Interviewer: The nanobody covers a surface of helices, strands and loops on its target, an acyl-CoA thioesterase from Oscillospiraceae.

The target sequence is: MITSVFKLTVRGYELDSFGHVNNAVYLQYAEEAKWHFFSESKTLGVIEDLGLFPIILENKLRYMHELKMHDEVRIETTWSTKGKTLHFIHTIYNETENVKSCVVKGTIAFVDHERIMHDIPDELLQLEILQK

The starting binder is: QVQLVESGGGLVQAGGSLRLSCAASGILSGIGVMGWYRQAPGKERELVAGIPTRIDSPYYADSVKGRFTISRDNAKNTVYLQMNSLKPEDTAVYYCAAGRWFSGPPSYWGQGTQVTVSS

Co-folded model of the target and the binder:
Amino acid sequence: MITSVFKLTVRGYELDSFGHVNNAVYLQYAEEAKWHFFSESKTLGVIEDLGLFPIILENKLRYMHELKMHDEVRIETTWSTKGKTLHFIHTIYNETENVKSCVVKGTIAFVDHERIMHDIPDELLQLEILQK
Amino acid sequence: QVQLVESGGGLVQAGGSLRLSCAASGILSGIGVMGWYRQAPGKERELVAGIPTRIDSPYYADSVKGRFTISRDNAKNTVYLQMNSLKPEDTAVYYCAAGRWFSGPPSYWGQGTQVTVSS
Repeated sequence: MITSVFKLTVRGYELDSFGHVNNAVYLQYAEEAKWHFFSESKTLGVIEDLGLFPIILENKLRYMHELKMHDEVRIETTWSTKGKTLHFIHTIYNETENVKSCVVKGTIAFVDHERIMHDIPDELLQLEILQK
Repeated sequence: QVQLVESGGGLVQAGGSLRLSCAASGILSGIGVMGWYRQAPGKERELVAGIPTRIDSPYYADSVKGRFTISRDNAKNTVYLQMNSLKPEDTAVYYCAAGRWFSGPPSYWGQGTQVTVSS
């Protein structure tokens, strides 16, 4: 299965009082990885030209290992489709310590201006990362 | 609460240029993308251009690619639309819009600024 990859370095303002990345910040990292995917694939303009907008329906996080100040982070994202929704799995690695830090799973739908759900745009379905 | 104020619209000859500005104010911490939409009489509102607030990766409707450029000044919380090689079909009310990432259509809209391109 093909993955998209996003990397970042932990920033100071993301830390709790114990020097670890706050649990809620993992969702922010996941959103950066999603934005990277849509930007790199150049599909946001196409989706919006169709009058459609992505919307996250759910996120499920499983925390495994902490992230600390200046840790290098790699996020691998796999994408799949089911019916009218995209499904994502973000695997967040602490590359500094070479361990898995968190997994974020969830779903995205595409809605119009009235927030009515539509099929996944064909332009997305043609991407190699969504094949198979 | 977010307020968006457009400026820079007006009447211009075909082939000319205009620069639109959108100043954002209020509680901006949740805004992930800003952009421009337009609506011509009798037509539905359509995308013109968008730009994320934290990543320099603008995107455009096909009808304006190569002619329009979106940019931002984070210090002023302002987004710009440079419109070159204007055509009569670009005539519309232009709206600034802002929203959170992956939350559906933009939640905040400006009041609009009229752009009229005459030949």

How are mutations judged?

Designer: Every structure and outcome is computed rather than measured, by comparing predicted interfaces. Each step is compared with the parent sequence, the best design so far. Numbering is sequential along each chain, with no antibody scheme.

Interviewer: The first step pairs binder mutations Tyr59Arg and Phe102Val. Tyr59, in CDR2, touches target Leu44 and hydrogen-bonds to Glu48. Phe102, in CDR3, nestles among target Lys34, Trp35, Phe38, Pro54 and Ile56. Which direction does predicted binding move?

Designer: Sharply downward. No reliable pose emerges. Losing aromatic packing is a plausible cause, but the two mutations' effects can't be separated.

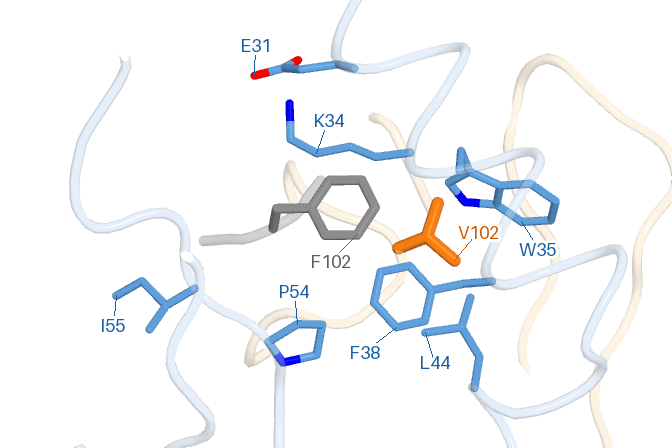
Phe102Val is overlaid on the parent's pose, with the old side chain gray, the new one orange, and target residues including Trp35, Phe38 and Pro54 blue. The close-ups each come from a single predicted structure, whose polar contacts are dashed; only those that persist from model to model count as bonds in the text.

Interviewer: Does binding survive Tyr59Asn with Ser103Glu intact? Tyr59 meets target Leu44 and Glu48, while Ser103's backbone hydrogen-bonds to target Arg115.

Designer: No, it is predicted to weaken. Glu103 keeps the backbone bond, but Asn59 loses target Glu48, and binder Phe102 slips off target Trp35. Asparagine may be too small to replace the ring, though either mutation could be responsible.

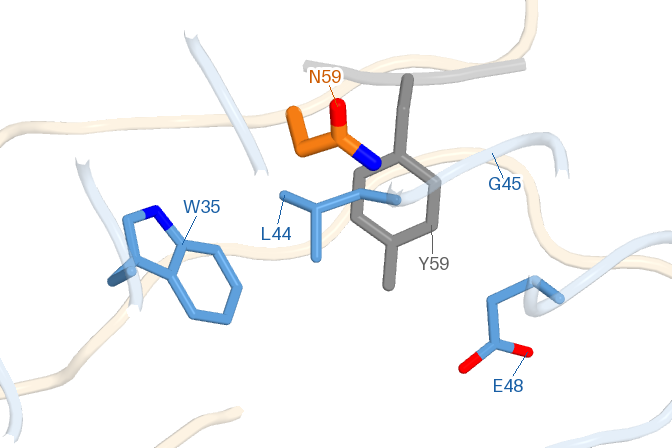
Tyr59Asn is shown beside target Leu44, Gly45 and Glu48.

Interviewer: Any binding penalty from Trp101Tyr? This CDR3 tryptophan rests against target Glu31, Glu32 and Trp35.

Designer: None predicted, and no bonus either, so the parent sequence stays. Tyrosine gives up target Glu32 but keeps Glu31 and Trp35, suggesting that a smaller ring suffices.

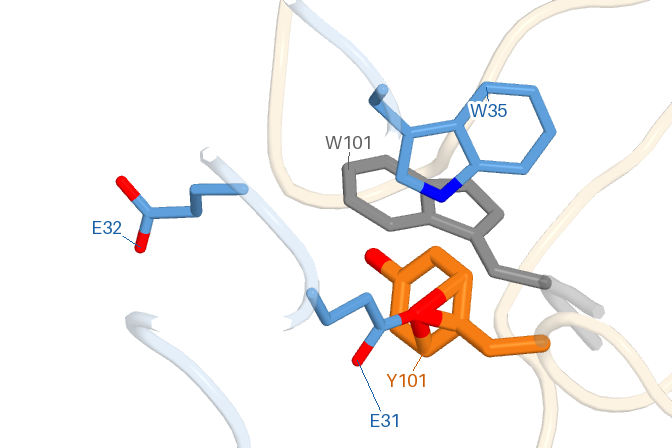
Trp101Tyr is shown with target Glu31, Glu32 and Trp35.

Interviewer: Ser57, in CDR2, hydrogen-bonds to target Ser39. Does the Ser57Gly variant represent an improvement in binding?

Designer: Yes, a predicted improvement, and it becomes the parent sequence. Glycine only grazes target Trp35 and Ser39, so its own contacts don't explain the gain. Its flexible backbone may let the loop settle more comfortably.

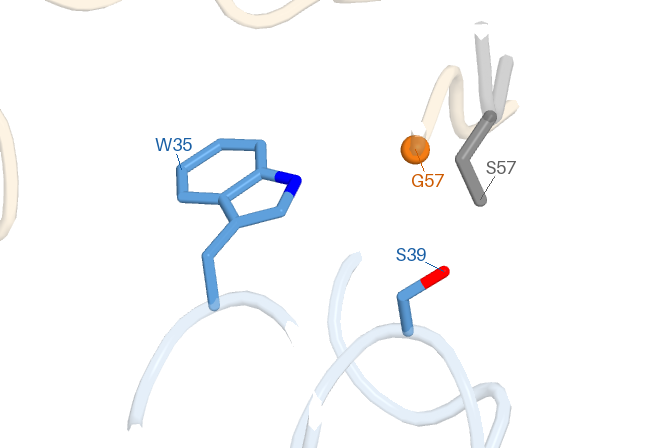
Ser57Gly appears near target Trp35 and Ser39.

Interviewer: Which way does binding move with Val33Ile plus Tyr59Arg? Val33, in CDR1, and Tyr59 both touch target Trp35 in this parent, and the tyrosine still meets target Leu44 and Glu48.

Designer: Steeply downward, in the prediction. Ile33 keeps target Trp35, but Arg59 retains only target Leu44. Binder Tyr37 loses target Glu48 and Phe53, although binder Arg54 gains a hydrogen bond to target Gln28. The losses suggest that flexible arginine replaces the ring poorly, despite the nearby acid, but Val33Ile may contribute.

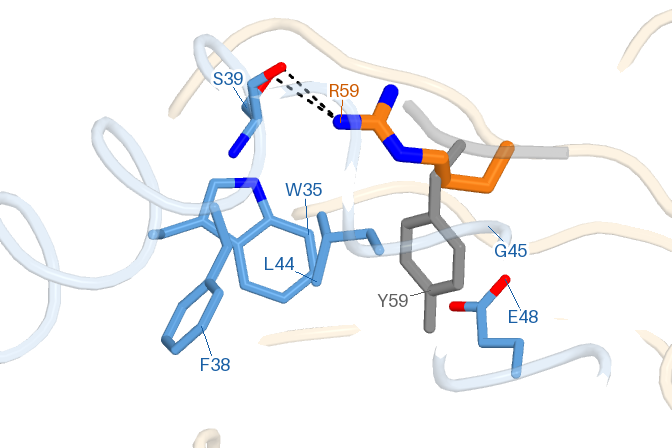
Tyr59Arg is drawn with target Trp35, Leu44 and Glu48.

Interviewer: Ser103His changes the CDR3 residue whose backbone bonds to target Arg115. Does binding come through intact?

Designer: No, it is predicted to weaken greatly. The binder has no dependable placement, perhaps because this part of the loop lacks room for a ring.

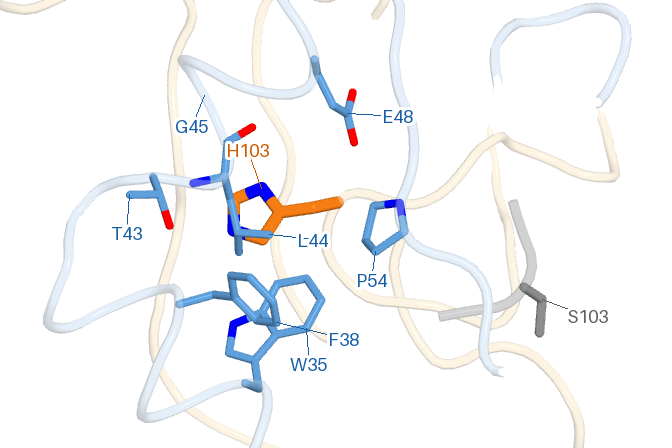
Ser103His is overlaid on the parent's pose near target Phe38, Leu44 and Pro54.

Interviewer: Asp56, in CDR2, only brushes target Trp35. Any penalty from Asp56Thr?

Designer: Yes, a large computed penalty, and the pose becomes uncertain. So faint a contact doesn't explain that; aspartate may instead support the loop's shape.

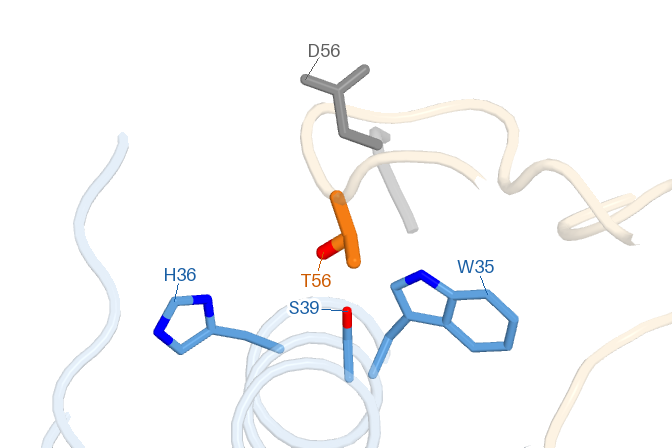
Asp56Thr is shown with target Trp35, His36 and Ser39.

Interviewer: Asp56Trp changes that same lightly touching residue, alongside Gly104Trp in CDR3. Gly104 shares a backbone hydrogen bond with target Pro54. Is this variant an improvement?

Designer: No, a major regression in predicted binding, with no trustworthy pose. Either bulky tryptophan could distort its loop or crowd the target.

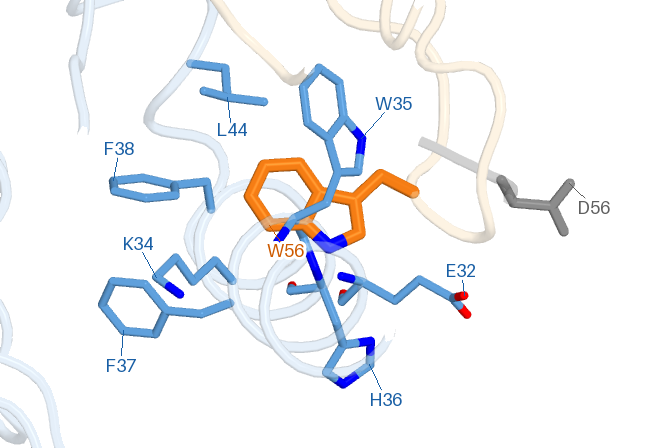
Asp56Trp is overlaid on the parent's pose near target Lys34, Trp35 and Phe38.

Interviewer: Next come Gly32Asp and Trp101Tyr. Gly32, in CDR1, has no stable contact, while Trp101 lies against target Glu31, Glu32 and Trp35. Which direction does binding move?

Designer: Upward, by prediction, and both mutations enter the parent sequence. Asp32 touches and hydrogen-bonds to target Trp35, despite the like charge of target Glu31 nearby. Tyr101 now lies against target Trp35, Leu44, Glu48 and Pro54. Binder Arg100 gains a salt bridge to target Glu31, and binder Phe102 reaches target Ile108. Trp101Tyr alone is neutral in the starting design, so the gain may come from Asp32 or from the combination.

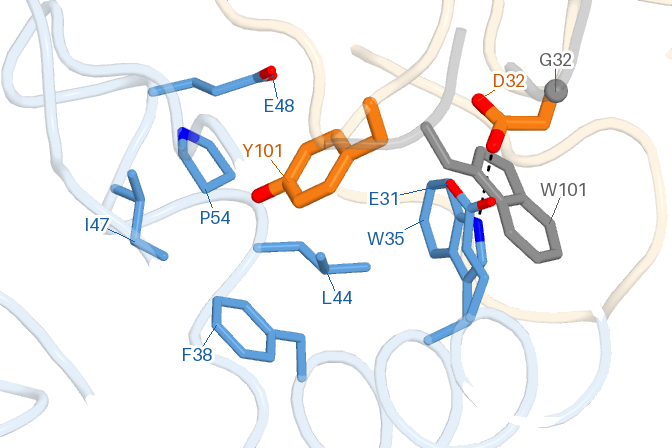
Trp101Tyr and Gly32Asp appear with target Glu31, Trp35, Leu44, Glu48 and Pro54.

Interviewer: Thr53, in CDR2, makes no lasting contact with the target. Does binding survive Thr53Ile intact?

Designer: No, modelled binding weakens. Isoleucine makes no lasting contact either, so the interface offers no explanation.

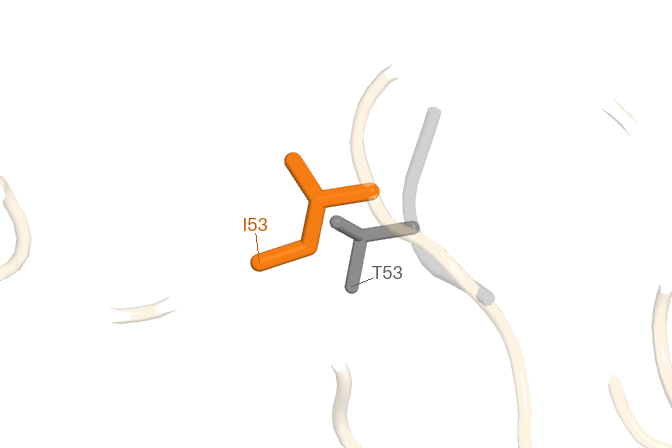
Thr53Ile is shown with no target residue close enough to draw.

Interviewer: Any penalty from Gly104Ala, at the backbone bond to target Pro54?

Designer: Yes, a heavy one is predicted, and the binder finds no convincing position. Both variants that replace this glycine fare badly, suggesting a tight space or a backbone bend that disfavors side chains.

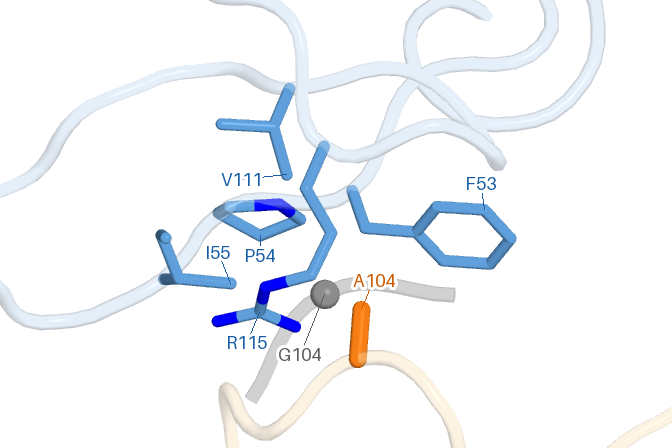
Gly104Ala is drawn beside target Phe53, Pro54 and Arg115.

Interviewer: Tyr101 touches target Trp35, Leu44, Glu48 and Pro54, while Pro105, also in CDR3, sits against target Phe53, His113 and Arg115. Does Tyr101Val with Pro105Tyr improve binding?

Designer: No, the prediction is a severe regression, without a clear pose. Valine may lack the ring's reach, or replacing proline may loosen the loop; this step can't tell which.

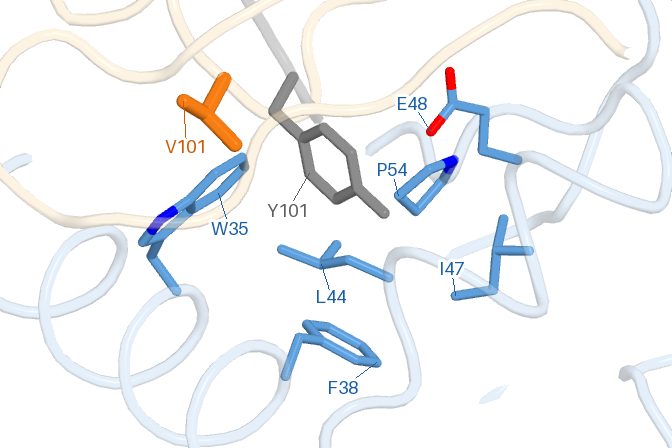
Tyr101Val appears among target Trp35, Leu44, Glu48 and Pro54.

Interviewer: Where does binding go with Phe102Leu and Pro105Arg? Phe102 occupies the patch around target Trp35, Phe38 and Ile56, and Pro105 the one around target Phe53.

Designer: Far downward, as modelled, with the pose unresolved. Leucine may fill its patch less well, and arginine would bring positive charge near target Arg115. Neither effect is isolated.

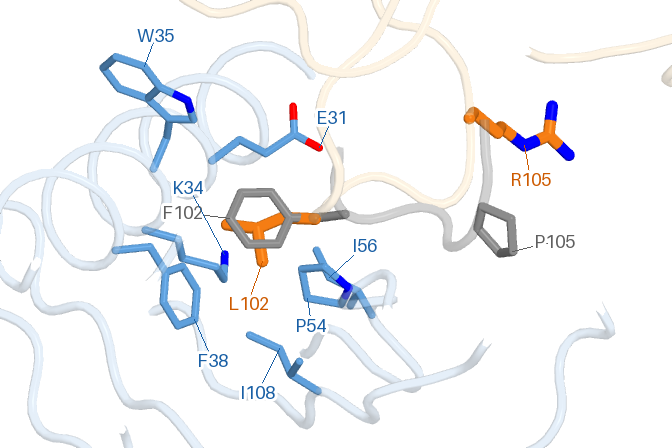
The Phe102Leu and Pro105Arg variant is shown with target Trp35, Phe38, Pro54 and Ile56.

Interviewer: Tyr59 currently touches target Leu44, Gly45 and Glu48, and Pro106, in CDR3, leans on target Phe53. Does binding withstand Tyr59Phe with Pro106Ile?

Designer: No, it is expected to weaken drastically, and no reliable pose emerges. The pair removes a hydroxyl and a rigid proline, and either might matter on this evidence.

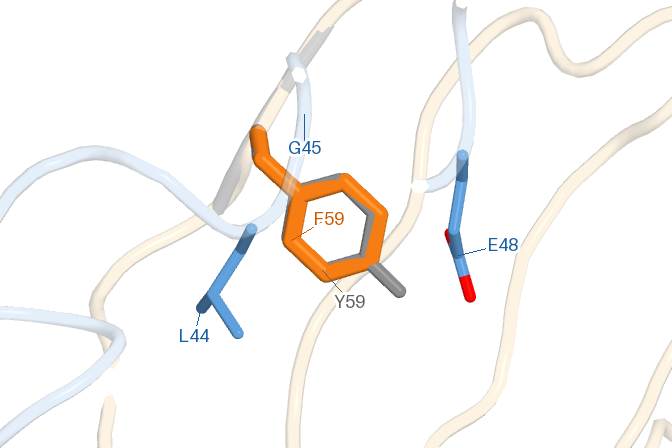
Tyr59Phe is overlaid on the parent's pose beside target Leu44, Gly45 and Glu48.

Interviewer: Any penalty from Tyr59Phe alone, where the tyrosine hydrogen-bonds to target Glu48?

Designer: Essentially none predicted, and no bonus, so the parent sequence keeps tyrosine. Phe59 loses target Glu48 but holds Leu44 and Gly45, suggesting that the ring matters more than the hydroxyl. That also points to Pro106Ile as the damaging mutation in the previous step.

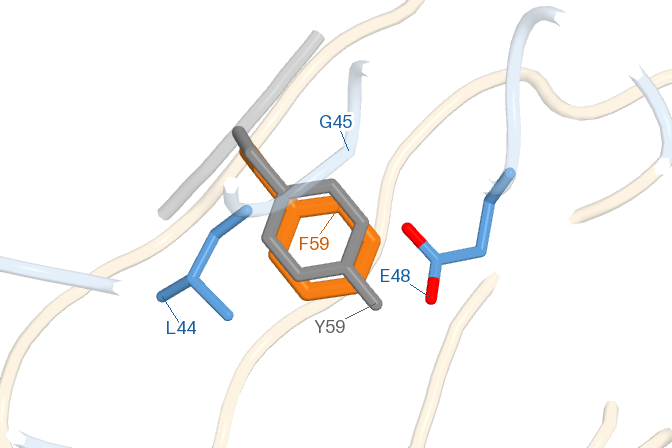
Tyr59Phe is shown with target Leu44, Gly45 and Glu48.

Interviewer: Binder Asp32 hydrogen-bonds to target Trp35 and sits near target Glu31. Is the Asp32Leu variant an improvement?

Designer: No, a large predicted regression, with no settled placement. Leucine removes the charge repulsion, but its side chain can't hydrogen-bond. Since the original glycine allows a pose, the added nonpolar bulk may also be at fault.

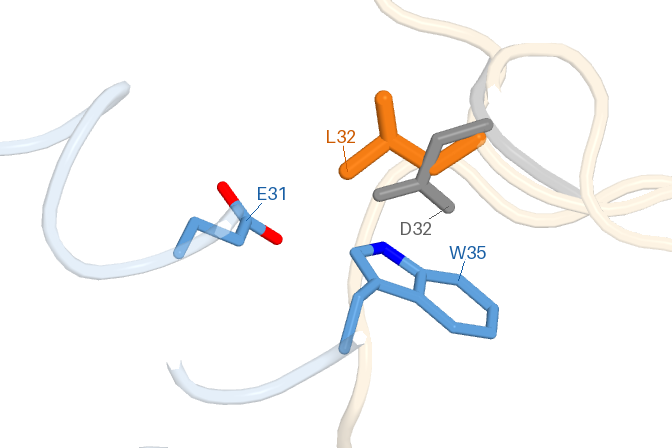
Asp32Leu is overlaid on the parent's pose near target Glu31 and Trp35.

Interviewer: Which direction does binding move with Pro105Gly, at the contact with target Phe53, His113 and Arg115?

Designer: Strongly downward, in the prediction. Glycine merely skims target Phe53, and binder Trp109 loses target His113. Proline probably supplies both a compact packing surface and stiffness, which fits the poor showing of the tyrosine and arginine variants too.

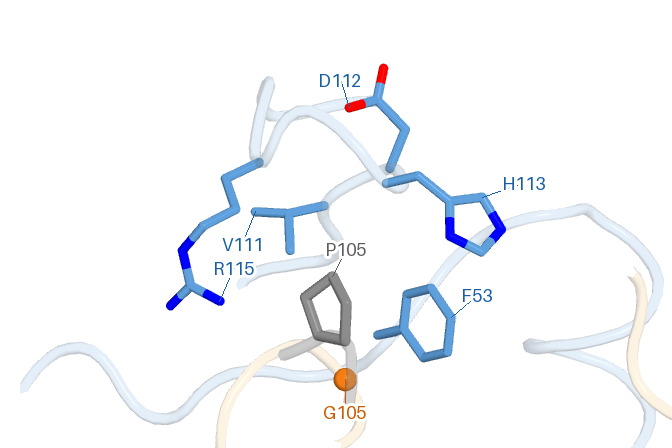
Pro105Gly is drawn with target Phe53, His113 and Arg115.

Interviewer: Arg100, in CDR3, forms a salt bridge with target Glu31. Does binding survive Arg100Ser intact?

Designer: Yes, and it is predicted to improve, making this the parent sequence. Serine has no persistent target contact. Binder Val33 also loses target Trp35, binder Tyr59 its hydrogen bond to target Glu48, and binder Phe102 its contact with target Ile108. Those losses don't explain a gain; perhaps the smaller residue eases strain in the loop.

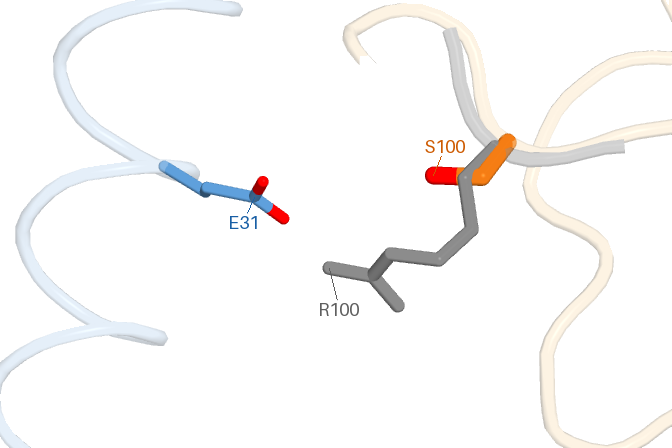
Arg100Ser appears beside target Glu31.

Interviewer: Which design is best overall?

Designer: The one carrying Gly32Asp, Ser57Gly, Arg100Ser and Trp101Tyr. Its predicted binding is far better than the starting binder's, and its interface is modelled with confidence.

Its sequence is: QVQLVESGGGLVQAGGSLRLSCAASGILSGIDVMGWYRQAPGKERELVAGIPTRIDGPYYADSVKGRFTISRDNAKNTVYLQMNSLKPEDTAVYYCAAGSYFSGPPSYWGQGTQVTVSS

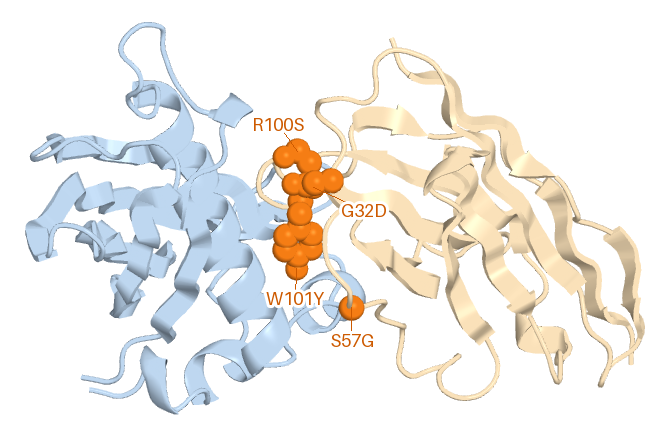
The whole final complex shows the target in pale blue and the binder in pale orange, with side chains that differ from the start as orange spheres.

Interviewer: What does this target want from a binder?

Designer: The predictions favor aromatic rings on its helical face. Binder Phe102 sits among target Trp35, Phe38 and Pro54, bonding backbone to backbone with target Ile56, though it is never mutated alone. Binder Tyr101 spans target Trp35 and Leu44 and hydrogen-bonds to Glu48. At binder position 59, either tyrosine or phenylalanine covers target Leu44 and Gly45. At binder position 32, they favor aspartate, a small hydrogen-bonding partner for target Trp35, over leucine.

Along the target's strand, they favor a compact, precisely shaped CDR3: binder Gly104 for the backbone bond to target Pro54, then binder Pro105 and Pro106 against target Phe53. Small residues are preferred at binder positions 57 and 100, even at the cost of a hydrogen bond or salt bridge.

They argue against replacing that glycine-proline-proline stretch and, less directly, against removing the aromatic rings. They also disfavor the binder mutations Ser103His, Asp56Thr and Thr53Ile, so a side chain with little target contact isn't necessarily free to change.